# A minibinder for a DUF5615 domain-containing protein

The target is a DUF5615 domain-containing protein from Actinomycetota.

Target sequence: MRLILDEMHAAVIAETLRDDGHDVVAVTEMPDLRGISDENLLEYGAVAERAVVTENIGDFVAIARRWVAAETPHAGLILTNPTRFNRASLAYPGVVIVALRDLLETSPITGDSWFWWL

Starting binder: MIEELEKVIEDLENGKDPKKALEKFVKISSGIFKFFAENPKKYAEYKKDMKKIKELQLEIIELLAKQ

Computed backbone of the complex, before any changes:
């Protein structure tokens, strides 16, 4: 399973998961994706075969509803609960790293256009 | 699959324990992924059900986000 983190998530999350041997990148590491819209990021993930990781639940759910209705495939969407994974907390980004590592190592996620809530 | 997800929605709408509803959601979703990992030929056969499943998953996510 291959991931791309949206601009809200710290690049160190991707760096740490890559050190573990997982294929994870962050928008903040990719100058070509600077300023990318939420929908264009989901489209990029669909082409690059990377699930999008985001805390922007409302915007991505609205996009995902339209994509499901239109039967437009994507490579997956992982929604991180900002109450559980608060970016202002001293536990951030560690709690996100642990949760994503567990998902990457234990979940048999397969198929297209899947959703996951952390 | 579908009936189980509809039960999660009912539980959340009735104000039941959202942590327990989340646990059910994760378990059901993992079971769906495992089924199609083990039976890839069936994905096309269940295409209409998969659309409904995705719609229910998005509804659950919206309900959980309101907690």
């Amino acid at each position: 399973m291959r991931l791309i983190l949206d601009e809200m998530h710290a690049a160190v999350i991707a760096e740490t998961l890559r050190d573990d041997g997982h294929d994870v990148v962050a928008v903040t590491e990719m100058p070509d994706l600077r300023g990318i819209s939420d929908e264009n990021l989901l489209e990029y993930g669909a082409v690059a075969e990377r699930a999008v990781v985001t805390e922007n639940i409302g915007d991505f759910v609205a996009i995902a509803r339209r994509w499901v209705a239109a039967e437009t495939p994507h490579a997956g969407l992982i929604l991180t609960n900002p109450t559980r994974f608060n970016r202002a907390s001293l536990a951030y980004p560690g709690v996100v790293i642990v949760a994503l590592r567990d998902l990457l190592e234990t979940s048999p996620i397969t198929g297209d256009s899947w959703f996951w809530w952390l | 699959m579908i009936e189980e997800l509809e039960k999660v929605i009912e539980d959340l709408e009735n104000g039941k324990d959202p942590k327990k509803a989340l646990e059910k959601f994760v378990k059901i979703s993992s079971g769906i992924f495992k089924f199609f990992a083990e039976n890839p030929k069936k994905y096309a056969e269940y295409k209409k059900d998969m659309k409904k499943i995705k719609e229910l998953q998005l509804e659950i996510i919206e309900l959980l986000a309101k907690q």

Every structure here is a computed model, and every binding outcome is a prediction rather than a measurement.

## Helix 3 and the target's helical face

Step 1, Lys51Tyr + Leu58Thr, ranks far worse than the start, which remains the current lead. In the lead, Lys51 forms a salt bridge with target Glu71, and Leu58 nestles among target Val61, Ala64, Arg65 and Phe115. The variant has no reliable pose, but losing a charge and shrinking a hydrophobic side chain could both be costly.

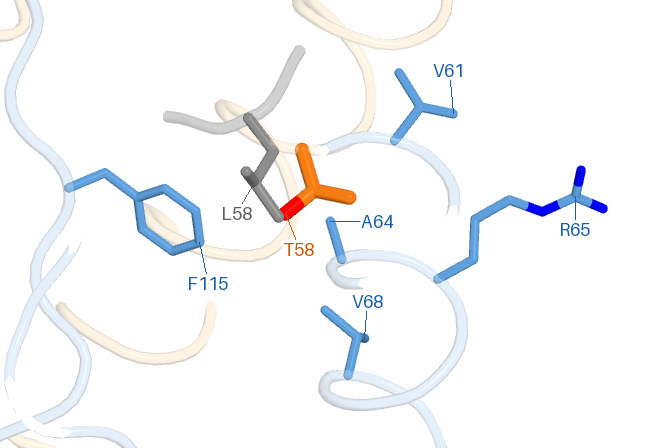
Leu58Thr near target Val61, Ala64, Arg65 and Phe115, with the old side chain gray, the new one orange and target residues blue. Throughout, dashed lines are the polar contacts of just the one model drawn; the text follows the consensus of the predictions, so the two can differ.

Step 2, Phe25Met + Lys51Ile, is expected to hurt badly. Phe25 only grazes target Trp117, whereas Lys51 also hydrogen-bonds to the backbone of target Ala69. Isoleucine can supply neither that bond nor the salt bridge, a plausible reason why the model finds no dependable placement.

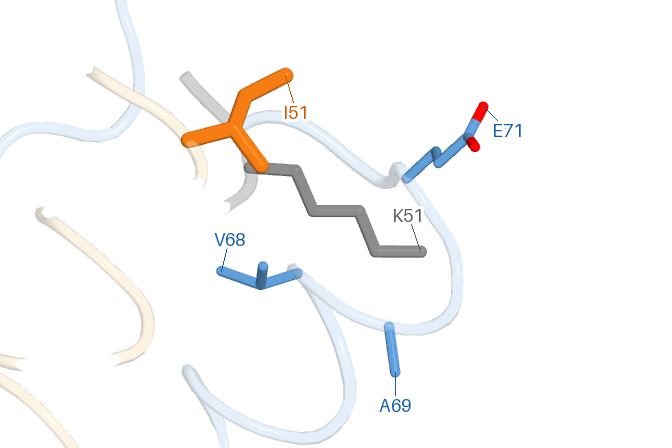
Lys51Ile beside target Val68, Ala69 and Glu71.

Step 3, Phe36Leu + Leu58Asp, is predicted to destabilize the complex severely. Phe36 merely brushes target Thr110. The pose is uncertain, but putting a carboxylate into the largely nonpolar site of Leu58 seems the likelier problem.

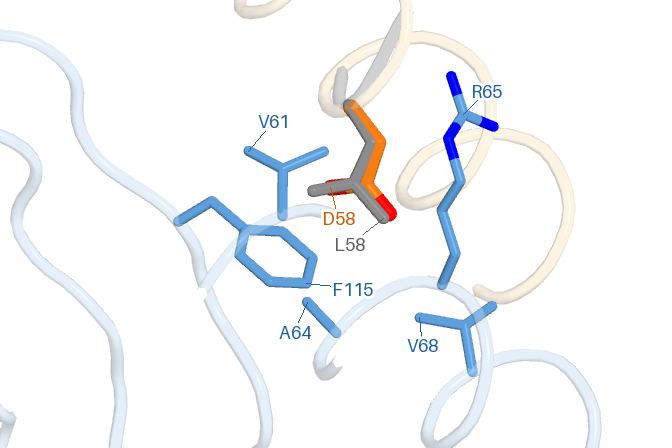
Leu58Asp, laid onto the earlier pose, near target Val61, Ala64, Arg65 and Phe115.

Step 4, Lys34Glu + Glu62Asp, ranks worse. Lys34 hardly reaches target Pro108, while Glu62 lies against target Val61 and pairs with Arg65. One swap reverses a charge and the other shortens an acid, and without a trustworthy pose the cause stays open.

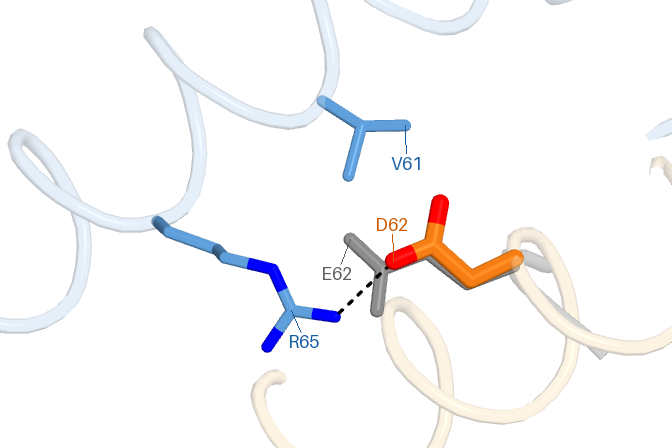
Glu62Asp beside target Val61 and Arg65.

## Along the target's aromatic strand

Step 5, Ile61Asn + Leu64Met, is far inferior by the score. Both original residues rest on target Trp117, and Ile61 also meets target Leu79. No convincing complex emerges, perhaps because polar asparagine suits this greasy surface poorly.

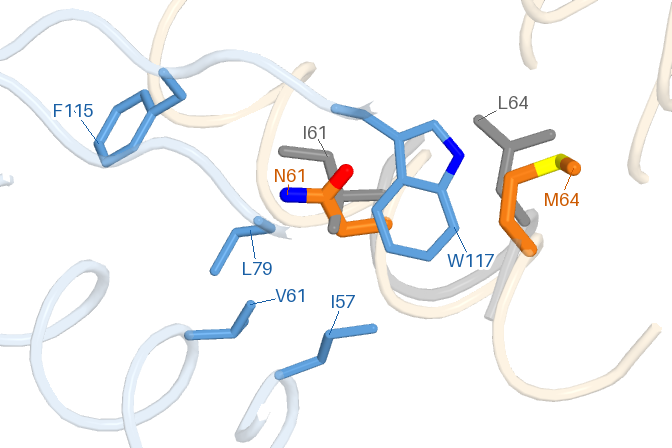
Ile61Asn + Leu64Met, laid onto the earlier pose, near target Leu79, Phe115 and Trp117.

Step 6, Val26Ile + Phe33Asp, is expected to reduce affinity. Val26 leans on target Trp116, and Phe33 covers target Ile109, Trp114 and Trp116. The new contacts are unclear, though trading an aromatic ring for a small acid looks more disruptive than enlarging valine.

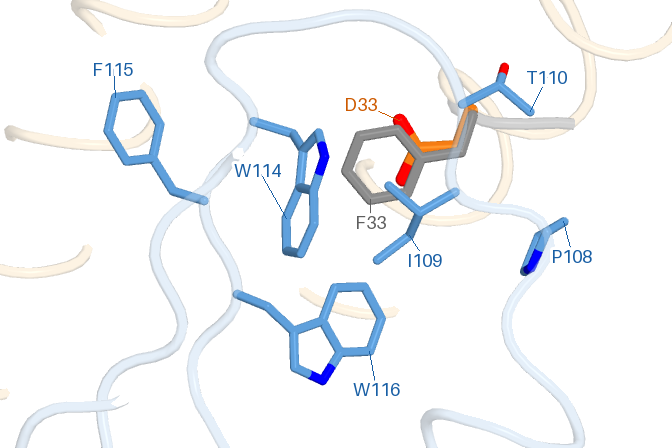
Phe33Asp near target Ile109, Trp114 and Trp116.

Step 7, Phe25Tyr + Leu58Ile, ranks worse and leaves the pose unresolved. Tyrosine adds a hydroxyl at the fringe of target Trp117. Isoleucine keeps binder position 58 hydrophobic but branches nearer the backbone, so shape may matter there as well as chemistry.

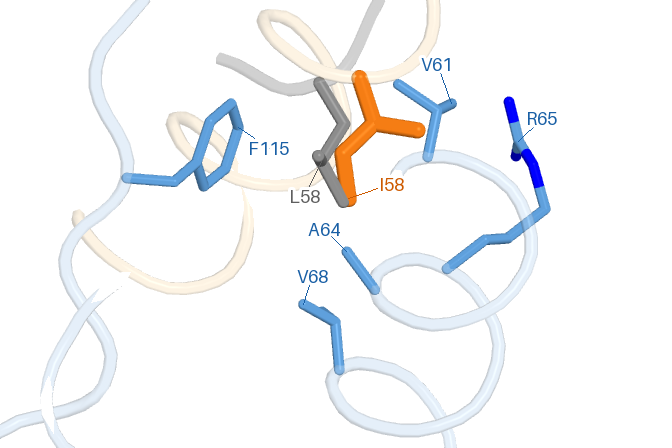
Leu58Ile among target Val61, Ala64, Arg65 and Phe115.

## The charged rim

Step 8, Lys47Glu + Lys54Leu, is predicted to destabilize the complex greatly. Lys47 pairs with target Glu71, and Lys54 holds target Asp112 by a salt bridge and a backbone hydrogen bond. The variant cannot be placed with confidence, but it removes both positive charges and probably sets one acid against another.

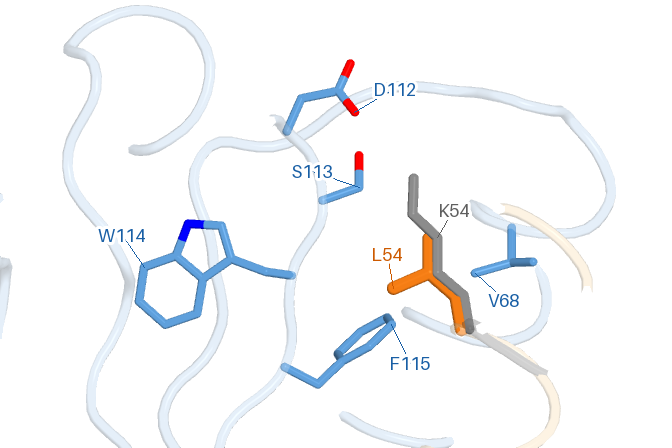
Lys54Leu, laid onto the earlier pose, near target Val68, Asp112 and Phe115.

Step 9, Leu22Ile + Glu62Tyr, ranks about level and is not kept. Isoleucine preserves the contact with target Trp117, while tyrosine gives up the salt bridge to target Arg65. Side-chain bonds to target Asp112 also go, but binder Ile32 and Met50 now reach target Trp114, which may compensate.

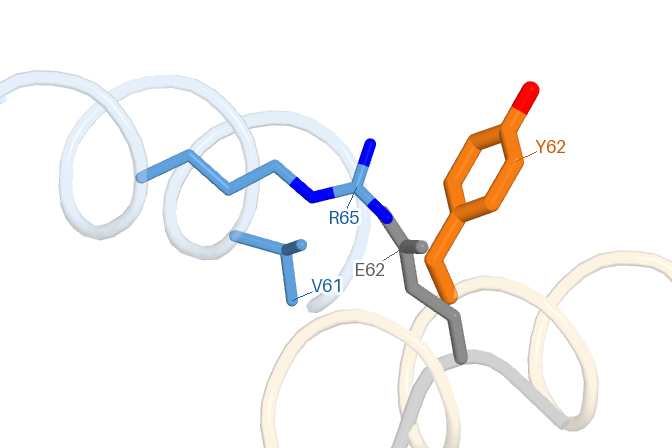
Glu62Tyr beside target Val61 and Arg65.

Step 10, Phe36Tyr + Lys54Arg, is inferior by the score. Arginine retains the charge facing target Asp112, and tyrosine retains the ring near target Thr110. With no credible pose, the contacts do not explain the drop.

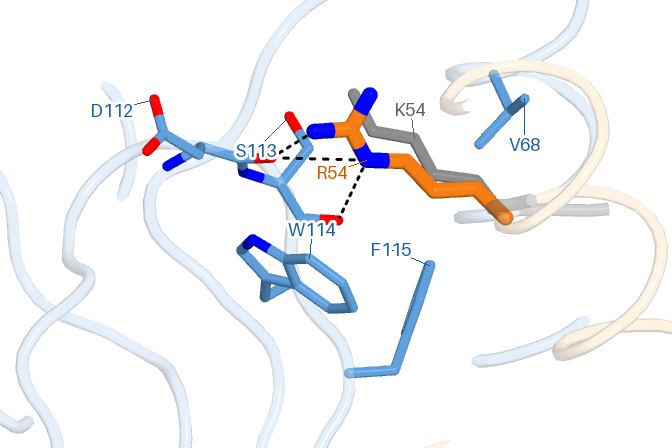
Lys54Arg near target Val68, Asp112, Ser113 and Phe115.

## The target's C-terminus and its neighbors

Step 11, Val26Arg + Glu59Asp, is expected to enhance affinity and becomes the current lead. Arg26 keeps valine's contact with target Trp116 and adds hydrogen bonds to the backbone of target Trp117 and Leu118, despite the like charge of target Arg84 nearby. Asp59 turns a glancing contact with target Arg65 into a salt bridge. Either gain could account for the result.

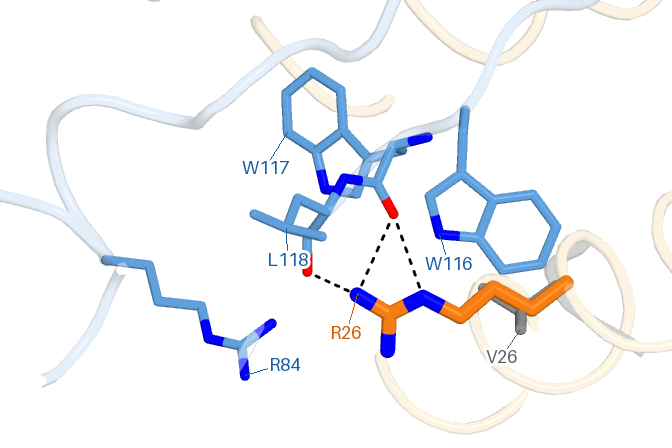
Val26Arg near target Arg84, Trp116, Trp117 and Leu118.

Step 12, Arg26Pro + Leu64Val, ranks worse than this lead. Proline makes no lasting target contact, forfeits the hydrogen bonds and may distort helix 2. Val64 still meets target Trp117, which points suspicion toward position 26.

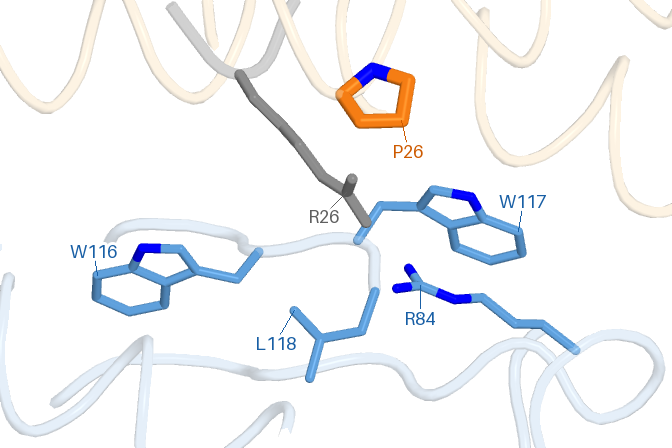
Arg26Pro near target Arg84, Trp116, Trp117 and Leu118.

Step 13, Leu58Val + Leu64Ile, is expected to hurt. Ile64 stays on target Trp117, but the shorter Val58 no longer reaches target Val61, and its backbone hydrogen bond to target Arg65 disappears. This fits the idea that the site prefers leucine's length and shape.

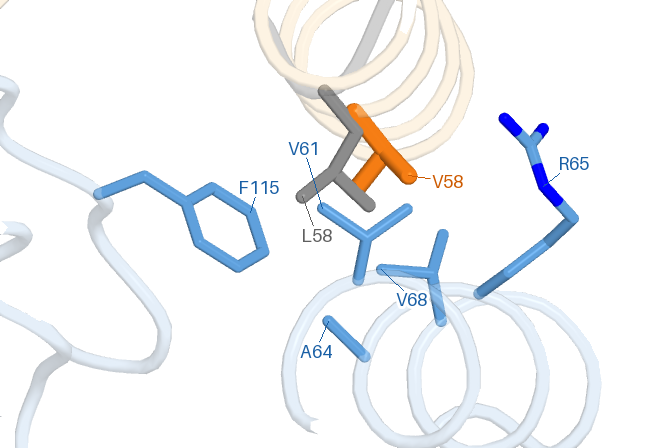
Leu58Val among target Val61, Ala64, Arg65 and Phe115.

## Around the target's Trp114

Step 14, Phe33Leu + Glu55Asp, leaves the ranking essentially unchanged, so the lead stands. Leu33 holds target Trp114 and Trp116 but releases Ile109. Asp55 gains a salt bridge with target Arg65 as binder Leu58 loses its hydrogen bond there, and these changes may cancel.

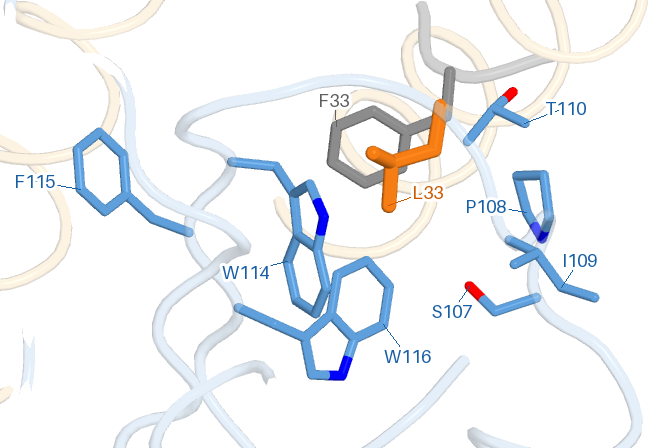
Phe33Leu near target Ile109, Trp114 and Trp116.

Step 15, Phe25Met + Phe33Ile, is predicted to reduce affinity. Met25, like phenylalanine, only skims target Trp117. Ile33 keeps target Ile109 but loses both tryptophans, the reverse of Leu33, suggesting that the tryptophans are the more valuable partners.

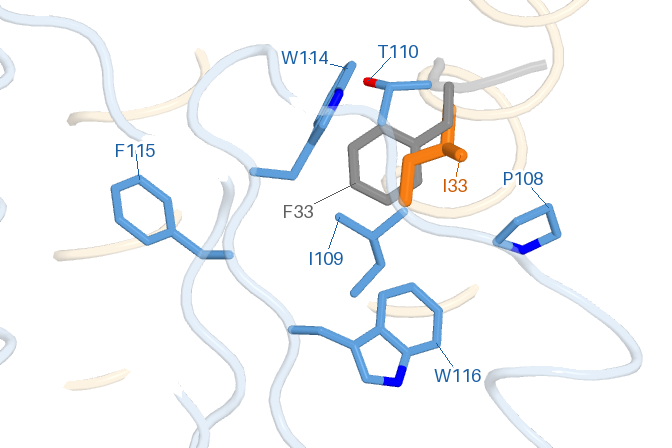
Phe33Ile near target Ile109, Trp114 and Trp116.

Step 16, Leu22Ala + Lys54Arg, is far superior by the score and takes over as the current lead. Ala22 nearly withdraws from target Trp117. Arg54 still lies along target Val68, Ser113 and Phe115, but replaces lysine's salt bridge with hydrogen bonds to the backbone of target Asp112 and Ser113. Binder Ser29, Ile32 and Met50 gain contacts with target Trp114. Since Lys54Arg was part of a losing pair in step 10, any benefit probably depends on the surrounding residues.

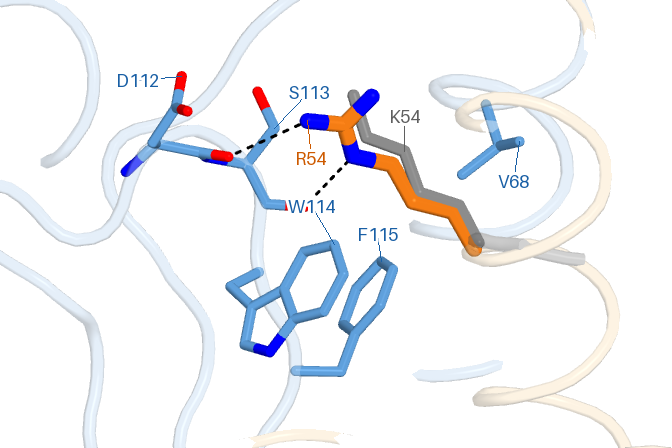
Lys54Arg near target Val68, Asp112, Ser113 and Phe115.

Step 17, Met50Val + Glu62Asp, is predicted to stabilize the complex and is carried forward. Val50 stays against target Trp114, which binder Phe36 and Tyr43 now also engage, although Ser29 and Gln57 lose contacts with it. Asp62 drops target Val61 but keeps the Arg65 salt bridge. Glu62Asp also appeared in the unfavorable step 4, so a smaller residue 50 making room around the tryptophan may be the better explanation.

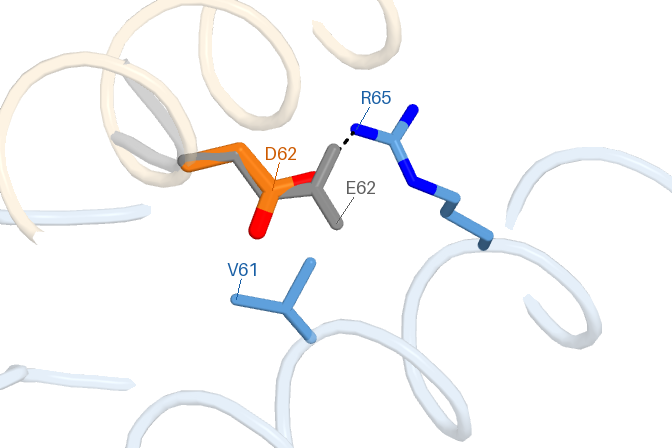
Glu62Asp beside target Val61 and Arg65.

Step 18, Arg54Asn + Asp62Glu, ranks far worse. Glu62 regains target Val61 and still pairs with Arg65. Asn54 keeps target Val68 and Phe115 but loses the backbone hydrogen bonds and the contact with target Trp114, as binder Ile32 and Phe36 also leave that ring. Asparagine is probably too short to hold this loop.

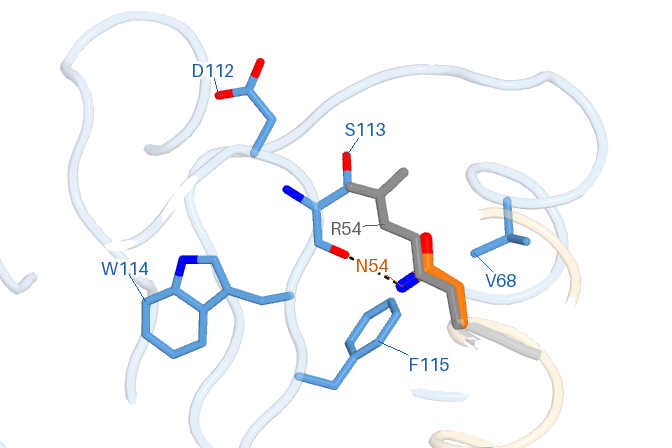
Arg54Asn near target Val68, Asp112, Ser113, Trp114 and Phe115.

Step 19, Arg26Val + Gln57Leu, is expected to reduce affinity. Val26 cannot reproduce arginine's hydrogen bonds to the target's C-terminal backbone. Leu57 adds contact with target Trp114 but loses glutamine's hydrogen bond to the backbone of target Phe115. The extra hydrophobic contact apparently does not repay these polar losses.

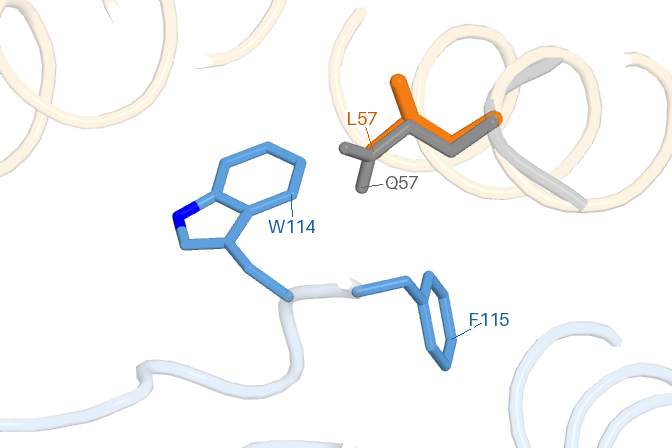
Gln57Leu beside target Trp114 and Phe115.

## What the target wants

The best design comes from step 17 and carries Leu22Ala + Val26Arg + Met50Val + Lys54Arg + Glu59Asp + Glu62Asp. It ranks far better than the start, and its interface is predicted with confidence.

Final binder: MIEELEKVIEDLENGKDPKKAAEKFRKISSGIFKFFAENPKKYAEYKKDVKKIRELQLDIIDLLAKQ

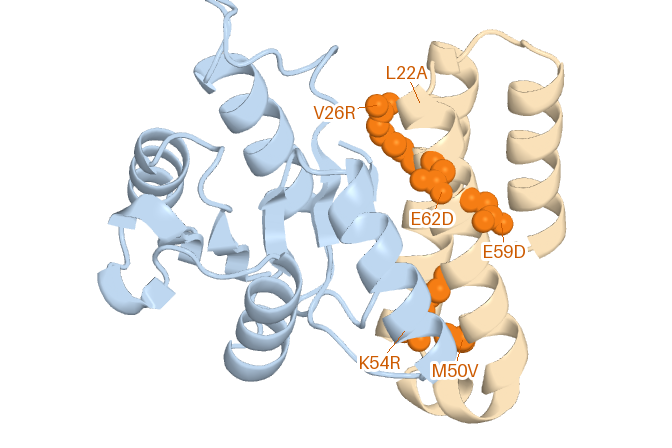
The final complex, with the target pale blue, the binder pale orange and side chains that differ from the start as orange spheres.

Every swap was tested in a pair, so preferences at single positions are inferences. The predictions favor hydrophobic cover for the target's aromatic stretch. Binder Ile32, Phe33, Phe36, Tyr43, Val50 and Ile53 surround target Trp114, while binder Phe25, Ile61 and Leu64 rest on target Trp117. Position 33 seems to need phenylalanine or leucine to span target Trp114 and Trp116, and position 58 does best with leucine between the target's helix and Phe115.

The models also favor long polar side chains that reach the target's backbone: Arg26 at the C-terminus, Arg54 at the Asp112 loop and Gln57 at Phe115. At the rim, binder Lys47 and Lys51 complement target Glu71, and binder Asp59 and Asp62 complement target Arg65, though the salt bridge from position 62 appears negotiable.

The predictions argue against polar residues at binder positions 33, 58 and 61, beta-branched ones at 33 and 58, and proline at 26. They also argue against removing the positive charges at 47, 51 and 54, or trading backbone hydrogen bonds for more hydrophobic contact.